The binder covers an exposed strand of the target, a CRAL-TRIO domain-containing protein from Chaetomiaceae, along with a neighboring helix and nearby loops. Every structure and outcome here comes from prediction, not measurement.

Target: MVRLKYGIHTVFISAMIDWPFSRLTAELLSILRDRYPDGLTASIRQPQLIPIPASDSDAKVAYALPKNPSDLAQGWKSINARETDVLGKKGVADMSSVAFAFLGPDADEAQPEFVVEVPVLEEEASLRGDDDQED

Starting design, a 94-residue minibinder: SKRERYPSVIVAKKGGKTFIADIMFYPTGLATPPRPSLSEEEIKKKIEKVKEFYKKTKLSEEIRKNKLKIIEEFKKELIETYGLKDVKYPFENN

Modelled complex:
């Protein structure tokens, strides 16, 4: 099982660590096209929808693992996986959080930007600045 | 085609406030971040709506087991990522 993340969305997929990334991508796009035909929300404060690629042949998806699995706010490190690479051989474990990003048709080049919103559910503790334990 | 939607909700607490986390099952789990509840009435209405769904819909044991596995993972995320406590899923028997 993996937790696929983009913007405000989390998609739980029953993927096995022996899957190729091509299988994960096919499953992810099938789910997203069916459930979010109008696109994905990158941020609750910016409700403009991000379109999902219409064609599997042109749809390339980049994946990333958390820089710190214990704190997703620290950002993401690209896996740099090929479609034929195996999830487990690229560091994806069972229950991993994995960010994804859509690449364009000429998909190669610049490091993809992984957009994942992890809102802070804080009230009083932030105002005092004295909370040094789990909230 | 006839893809069923299995709405659900998790209720949790942090700092004296109650939070709601929505999840939709569609052979898999589709979740968004937890949010503060507007009122006790909102929580009641959401739970009652899911109860009414389960009065009309019986999940196969295979689907039910997969649902509960996803719920367990989502609870862990609510605790570890968002710091929520007393995380409850009211529909473990459904």
């Amino acid at each position: 099982m993996v937790r696929l993340k983009y913007g405000i969305h989390t998609v739980f997929i029953s993927a096995m660590i022996d899957w190729p990334f091509s299988r994960l991508t096919a499953e992810l796009l099938s789910i997203l096209r069916d459930r979010y035909p109008d696109g994905l929300t990158a941020s609750i404060r910016q409700p403009q929808l991000i379109p999902i690629p219409a064609s599997d042949s042109d749809a390339k998806v980049a994946y990333a693992l958390p820089k710190n699995p214990s704190d997703l706010a620290q950002g993401w490190k690209s896996i740099n996986a090929r479609e034929t690479d195996v999830l487990g051989k690229k560091g994806v474990a069972d229950m991993s959080s994995v960010a994804f990003a859509f690449l364009g048709p000429d998909a190669d080049e610049a490091q993809p930007e992984f957009v994942v919103e992890v809102p802070v559910l804080e009230e009083e503790a932030s105002l005092r600045g004295d909370d040094d334990q789990e909230d | 085609s006839k893809r069923e939607r299995y709405p659900s909700v998790i209720v949790a607490k942090k700092g004296g406030k109650t939070f709601i986390a929505d999840i939709m099952f569609y052979p898999t789990g589709l979740a968004t971040p937890p949010r503060p509840s507007l009122s006790e009435e909102e929580i009641k209405k959401k739970i009652e709506k899911v109860k009414e769904f389960y009065k009309k819909t019986k999940l196969s044991e295979e689907i039910r087991k997969n649902k509960l596995k996803i719920i367990e993972e989502f609870k862990k995320e609510l605790i570890e990522t968002y710091g929520l406590k007393d995380v409850k899923y009211p529909f473990e028997n459904n």

The binder's third strand pairs with the target's strand at T10 and F12. Its second strand meets the target's helix at D34 and R35, and its second helix lies over the target's M1, R3, K5 and F12. Each trial mutates the working design, the best so far.

The first trial makes K14A and K76R, which weaken the predicted association relative to the starting design. The binder's K14, in the first strand, and K76, in the second helix, only graze the target's L121 and R3, and neither replacement holds a contact. The binder shifts, and its T28 loses a hydrogen bond to the backbone of target F12. Such marginal side chains offer little explanation for the decline.

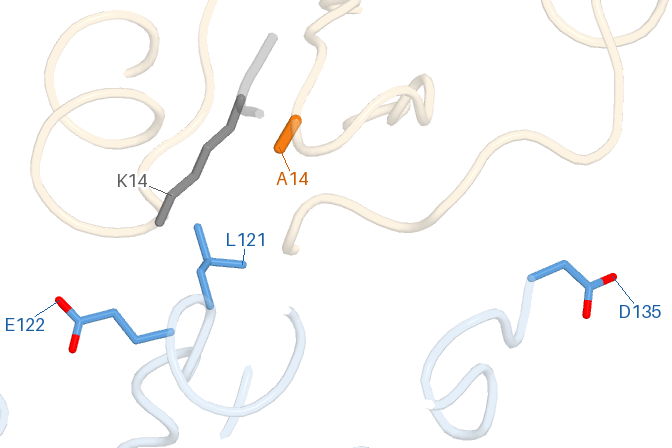
K14A near target L121, E122 and D135, with the old side chain gray, the new one orange and target residues blue. Dashes in these pictures mark polar contacts in a single prediction; the description keeps to bonds found in a majority of the models.

With L30N and I70V in place, the target is predicted to be engaged worse than by the working design. The third strand's L30 rests against target V11 and R35, and the second helix's I70 against target M1 and F12. The polar asparagine and shorter valine only brush the target, and the pose shifts. Lost nonpolar packing at either position could be responsible.

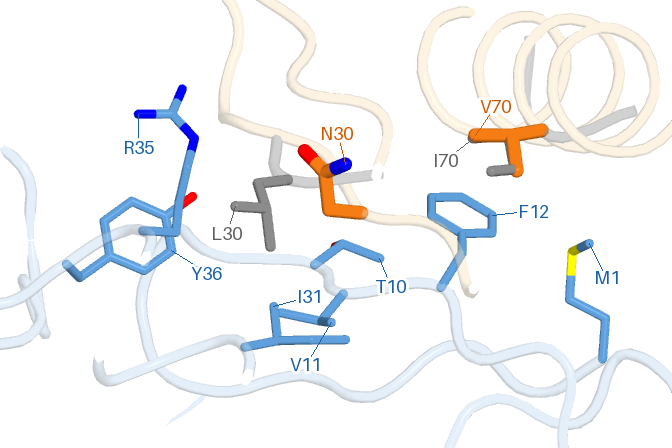
L30N and I70V with target M1, V11, F12 and R35.

In the presence of T28I and I70W, modelled binding appears greatly diminished. No reliable pose emerges, so the new contacts are unknown. Isoleucine lacks the hydroxyl that the binder's loop residue T28 can offer the backbone of target F12, and tryptophan may be too bulky beside target M1 and F12.

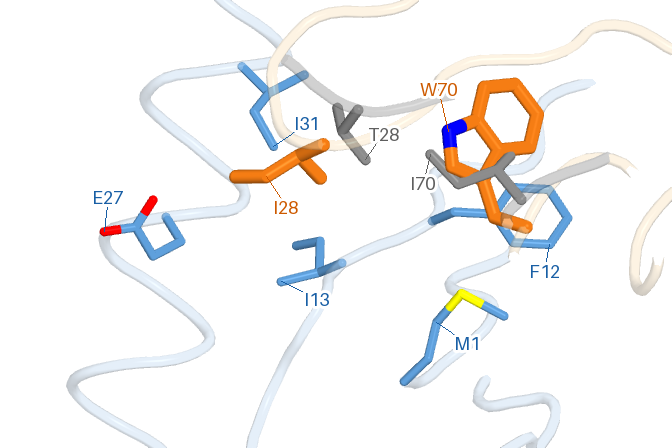
T28I and I70W with target M1, F12 and I31.

The I23E and P33I variant is predicted to leave the binder about as able to bind the target. Position 23, in the second strand, gives up a faint touch on target F12. In the third strand, isoleucine 33 keeps proline's contact with target I8 and exchanges P119 for H9 and Y36. The shifted binder gains salt bridges to target E27 and R35 but loses its T28 hydrogen bond. Gains and losses may cancel, and the working design stays.

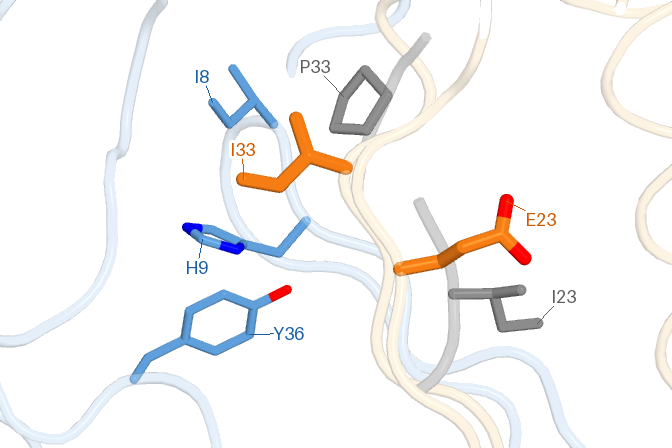
P33I and I23E with target I8, H9 and Y36, the old binder laid onto the new pose.

Introducing L30G and P34L is expected to raise binding. In the third strand, glycine 30 gives up leucine's packing and makes a backbone hydrogen bond with target F12. P34 lies against target L121, whereas leucine 34 packs on P119 and pairs its backbone with I8. Unlike proline, leucine has a backbone NH to donate, so better strand pairing is a plausible cause, though neither mutation is tested alone.

The pose shifts, bringing the binder's D22 and M24 against target R35. T28 again loses its bond to F12, so that bond seems dispensable. Both mutations enter the working design.

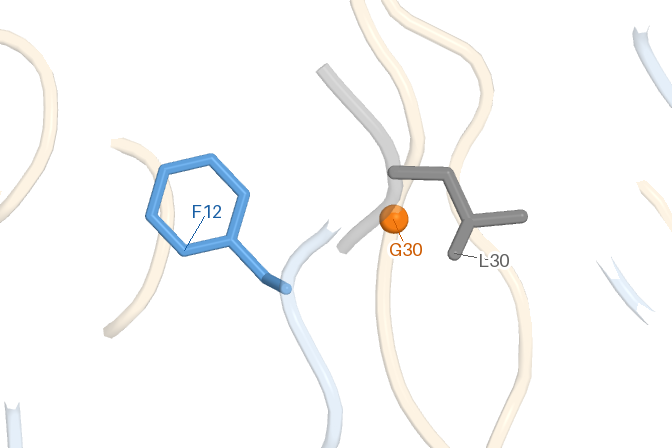
L30G beside target F12, the old binder laid onto the new pose.

Relative to this new working design, P36A and L84R greatly weaken the predicted association. The binder's P36, in the third strand, sits on target I44, and its loop residue L84 on target V120. Neither replacement keeps a steady contact, and the binder adopts a different pose. Small alanine and charged arginine both seem poor partners for these nonpolar residues.

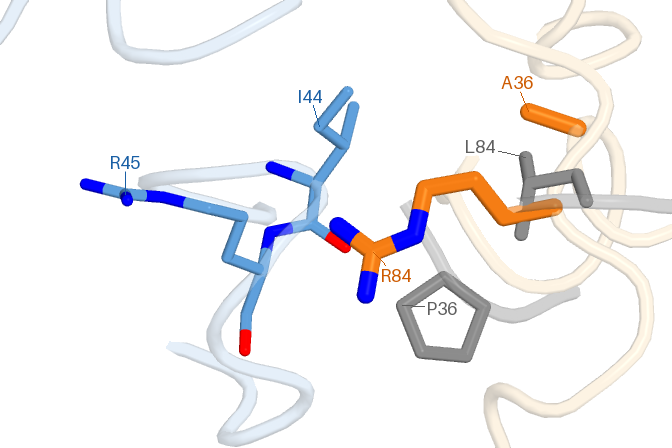
P36A and L84R with target I44 and R45, the old binder laid onto the new pose.

With P36N and L84I, predicted engagement is far worse. Isoleucine 84 stays nonpolar and moves from target V120 to L121, but asparagine 36 loses target I44, and the binder's L34 no longer pairs with target I8. Both trials at position 36 lose I44, suggesting that the proline helps hold this end of the strand.

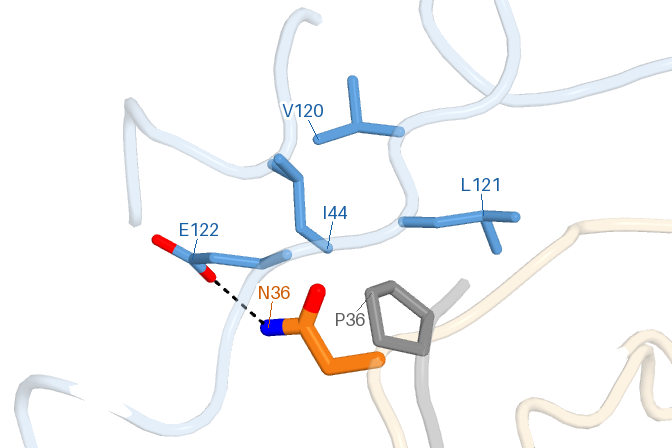
P36N with target I44, V120, L121 and E122.

In the presence of T28G and G30N, modelled binding appears diminished. In the working design, T28 hydrogen-bonds to target S14 through its backbone and to E27 through its side chain; glycine keeps only the backbone bonds. Asparagine 30 retains the pairing with target F12 and adds side-chain contacts there. These apparently cannot offset the lost E27 bond, a looser loop, or some cost of replacing G30.

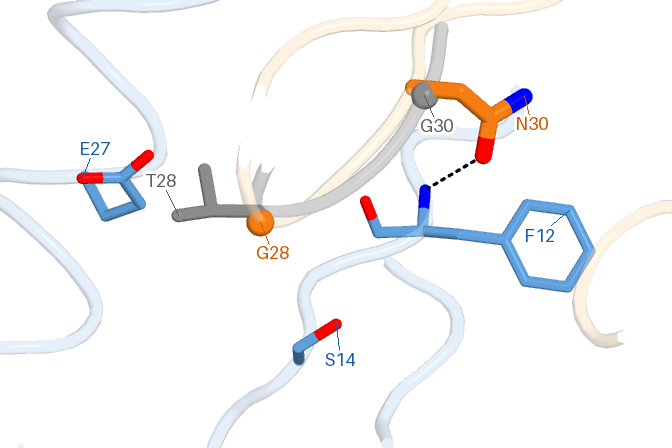
T28G and G30N with target F12, S14 and E27.

The D22S and G83K variant is predicted to be much less able to bind. The model cannot place it with confidence. The second strand's D22 bonds to target R35 through its backbone, which serine could also do, and the loop residue G83 has no steady contact. The contacts do not explain this result, though removing a negative charge near R35 or a flexible loop glycine might matter.

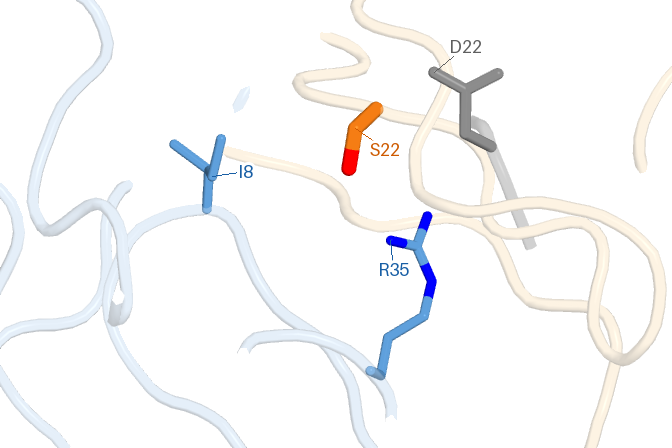
D22S with target I8 and R35, the variant laid onto the earlier design's pose.

Introducing E77R and Y82W is expected to lower binding sharply. In the second helix, E77 forms salt bridges with target R3 and K5; arginine instead puts a positive charge beside K5. Y82 hydrogen-bonds to the same lysine and packs on target V118 and P119, while tryptophan packs on E117 and P119 without that bond. Repulsion and the loss of K5's partners probably both contribute.

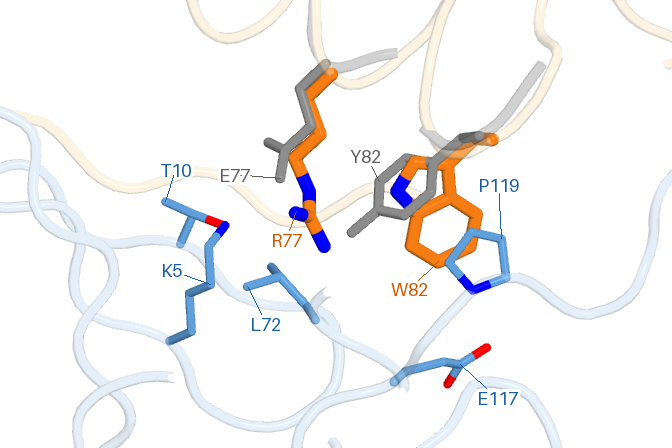
Y82W and E77R with target K5, E117 and P119, the old binder laid onto the new pose.

Relative to the working design, R5L and F74V greatly weaken the predicted association. The binder's loop residue R5 forms a salt bridge with target D34, which leucine merely brushes, and the binder's Y26 loses its hold on D34 too. In the second helix, valine 74 still touches target F12, but offers less surface than phenylalanine. Either loss could matter.

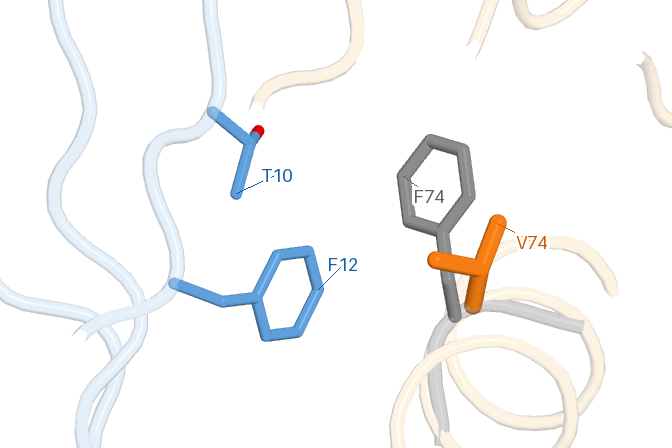
F74V beside target T10 and F12.

With T32H and I70V, the target is predicted to be engaged far worse. In the third strand, histidine 32 preserves the backbone pairing with target T10 and adds packing on it. Valine 70 loses target F12 and scarcely reaches M1. Thinner packing there may be the cause, or histidine may suit the strand less well than threonine, whose branched side chain favors extended backbones.

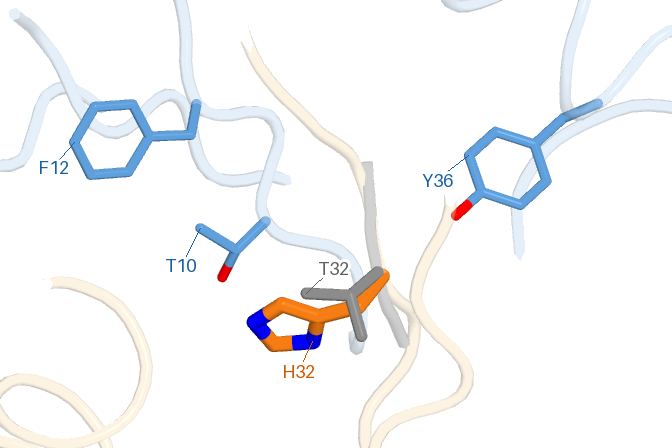
T32H with target T10, F12 and Y36.

In the presence of L34M and R35H, modelled binding appears much diminished. Methionine 34 loses leucine's backbone pairing with target I8 and its firm contact with P119. The binder's position 35 lies only loosely against the target as either arginine or histidine. The larger contact change is at 34, hinting that leucine's shape helps seat the strand.

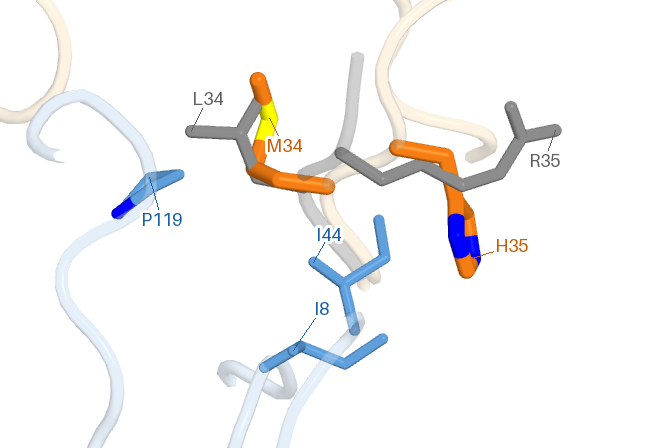
L34M and R35H with target I8, I44 and P119.

The T28N and E77N variant is predicted to be far less able to bind. Asparagine 28 reproduces threonine's bonds to target S14 and E27. Asparagine 77 hydrogen-bonds to target K5 and touches F12, but cannot form glutamate's salt bridges with R3 and K5. Together with E77R, this suggests that position 77 needs a negative charge, with polarity alone falling short.

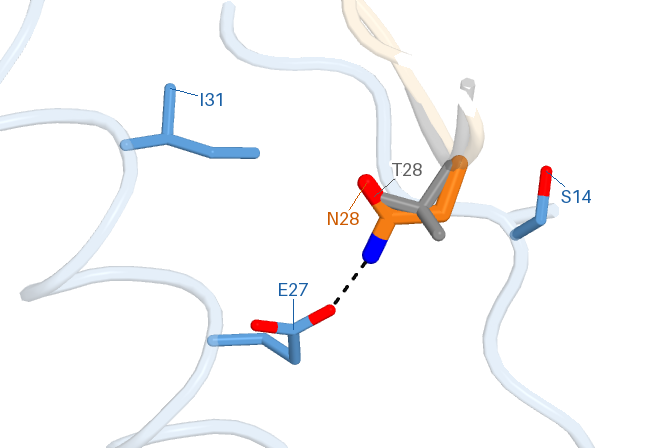
T28N with target S14, E27 and I31.

Introducing P33F and Y82L is expected to lower binding. Phenylalanine 33 extends proline's packing on target I8 to H9 and Y36. Leucine 82 keeps target V118 and P119 but has no hydroxyl for K5. Isoleucine at 33 made the same contacts in a neutral trial, so suspicion falls more on the missing tyrosine.

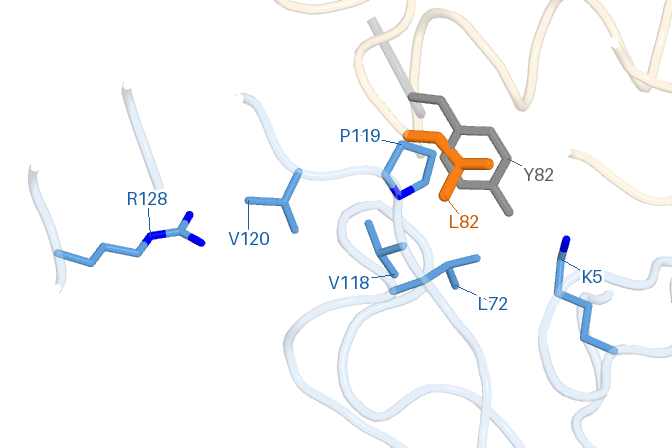
Y82L with target K5, V118 and P119.

Relative to the working design, F74I and Y82G greatly weaken the predicted association. No dependable pose is found. The mutations remove the aromatic rings that meet target F12 and the V118–P119 loop, along with the hydroxyl that reaches K5. Glycine may also destabilize the binder's second helix.

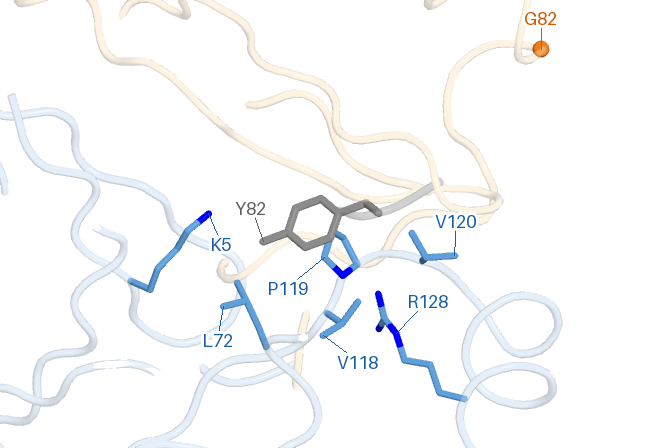
Y82G with target K5, V118 and P119, the variant laid onto the earlier design's pose.

With A31L and I70V, predicted engagement is far worse. The third strand's A31 tucks against target R35 and Y36, and leucine reaches V11 and I31 as well. Valine 70 keeps both target M1 and F12 this time, while the binder's D22 loses its bond to R35. The contacts give no clear explanation: leucine may crowd the space between the target's strand and helix, but I70V accompanies a decline every time it appears.

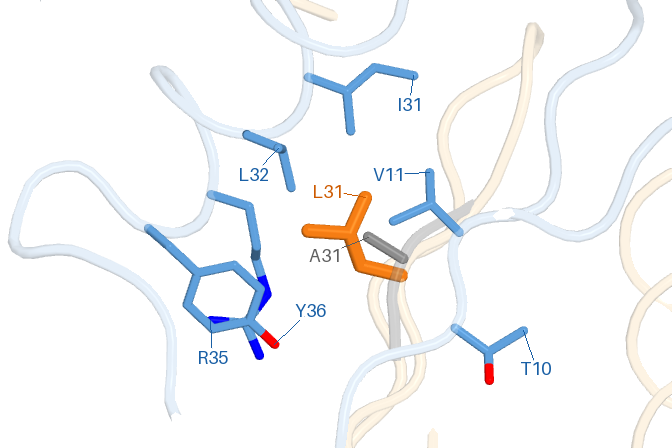
A31L with target V11, I31, R35 and Y36.

In the presence of K17I and P33N, modelled binding appears enhanced. Isoleucine 17, in the second strand, gives up lysine's salt bridge with target E122. Asparagine 33 keeps the packing on target I8 and adds a hydrogen bond to Y36. The binder's neighboring T32 gains hydrogen bonds to target T10 and Y36 and packs on F12, while D22 loses its bond to R35, which evidently is not essential. The new bonds along the strand plausibly explain the gain, although P33N is not isolated. Both mutations are kept.

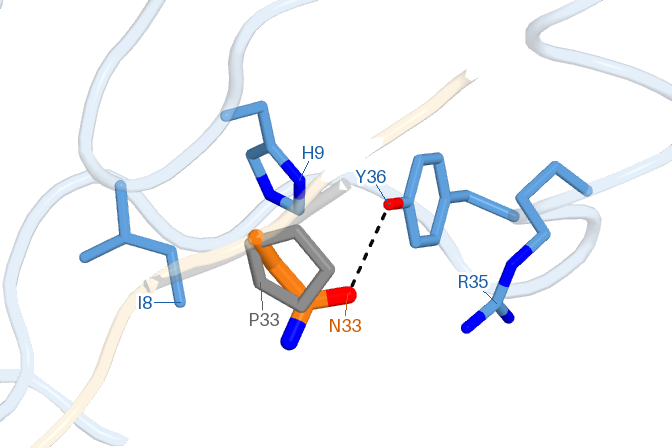
P33N with target I8, H9, R35 and Y36.

This last variant, carrying K17I, L30G, P33N and P34L, is the best overall. It is predicted to bind far better than the starting design, with a confidently modelled interface.

Final design: SKRERYPSVIVAKKGGITFIADIMFYPTGGATNLRPSLSEEEIKKKIEKVKEFYKKTKLSEEIRKNKLKIIEEFKKELIETYGLKDVKYPFENN

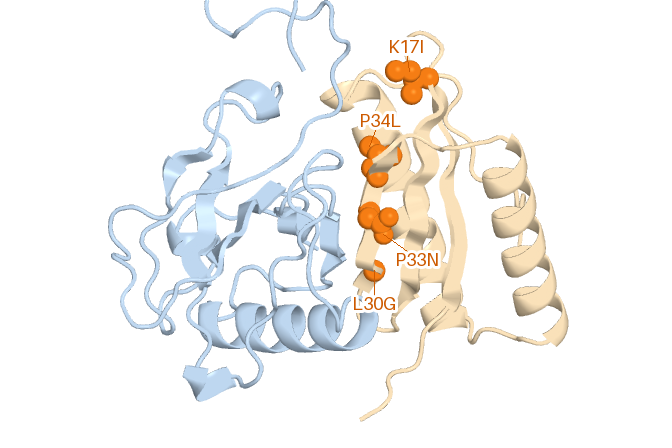
The final complex, target pale blue and binder pale orange, with side chains that differ from the start as orange spheres.

The predictions favor a binder that pairs its backbone with the target's I8, T10, F12 and S14, though paired mutations make each individual preference an inference. Along the binder's pairing strand, they favor small residues at 30 and 31, threonine at 32, an asparagine at 33 that reaches target Y36, leucine at 34 against target P119, and proline at 36 against target I44.

Around that strand, the favored binder covers target F12 with the large nonpolar I70 and F74. It answers target R3 and K5 with the acidic E77, and uses Y82 both to bond to K5 and to pack on V118 and P119. On the target's helix, it meets D34 with R5 and Y26, and E27 with a hydrogen-bonding side chain at 28.

The predictions argue against a neutral or positive residue at binder position 77, smaller side chains at 70 and 74, replacing P36 or Y82, and added bulk at 31 or 32. Extra side-chain packing alone is a poor guide on this target: both predicted gains come with new hydrogen bonds along the paired strand.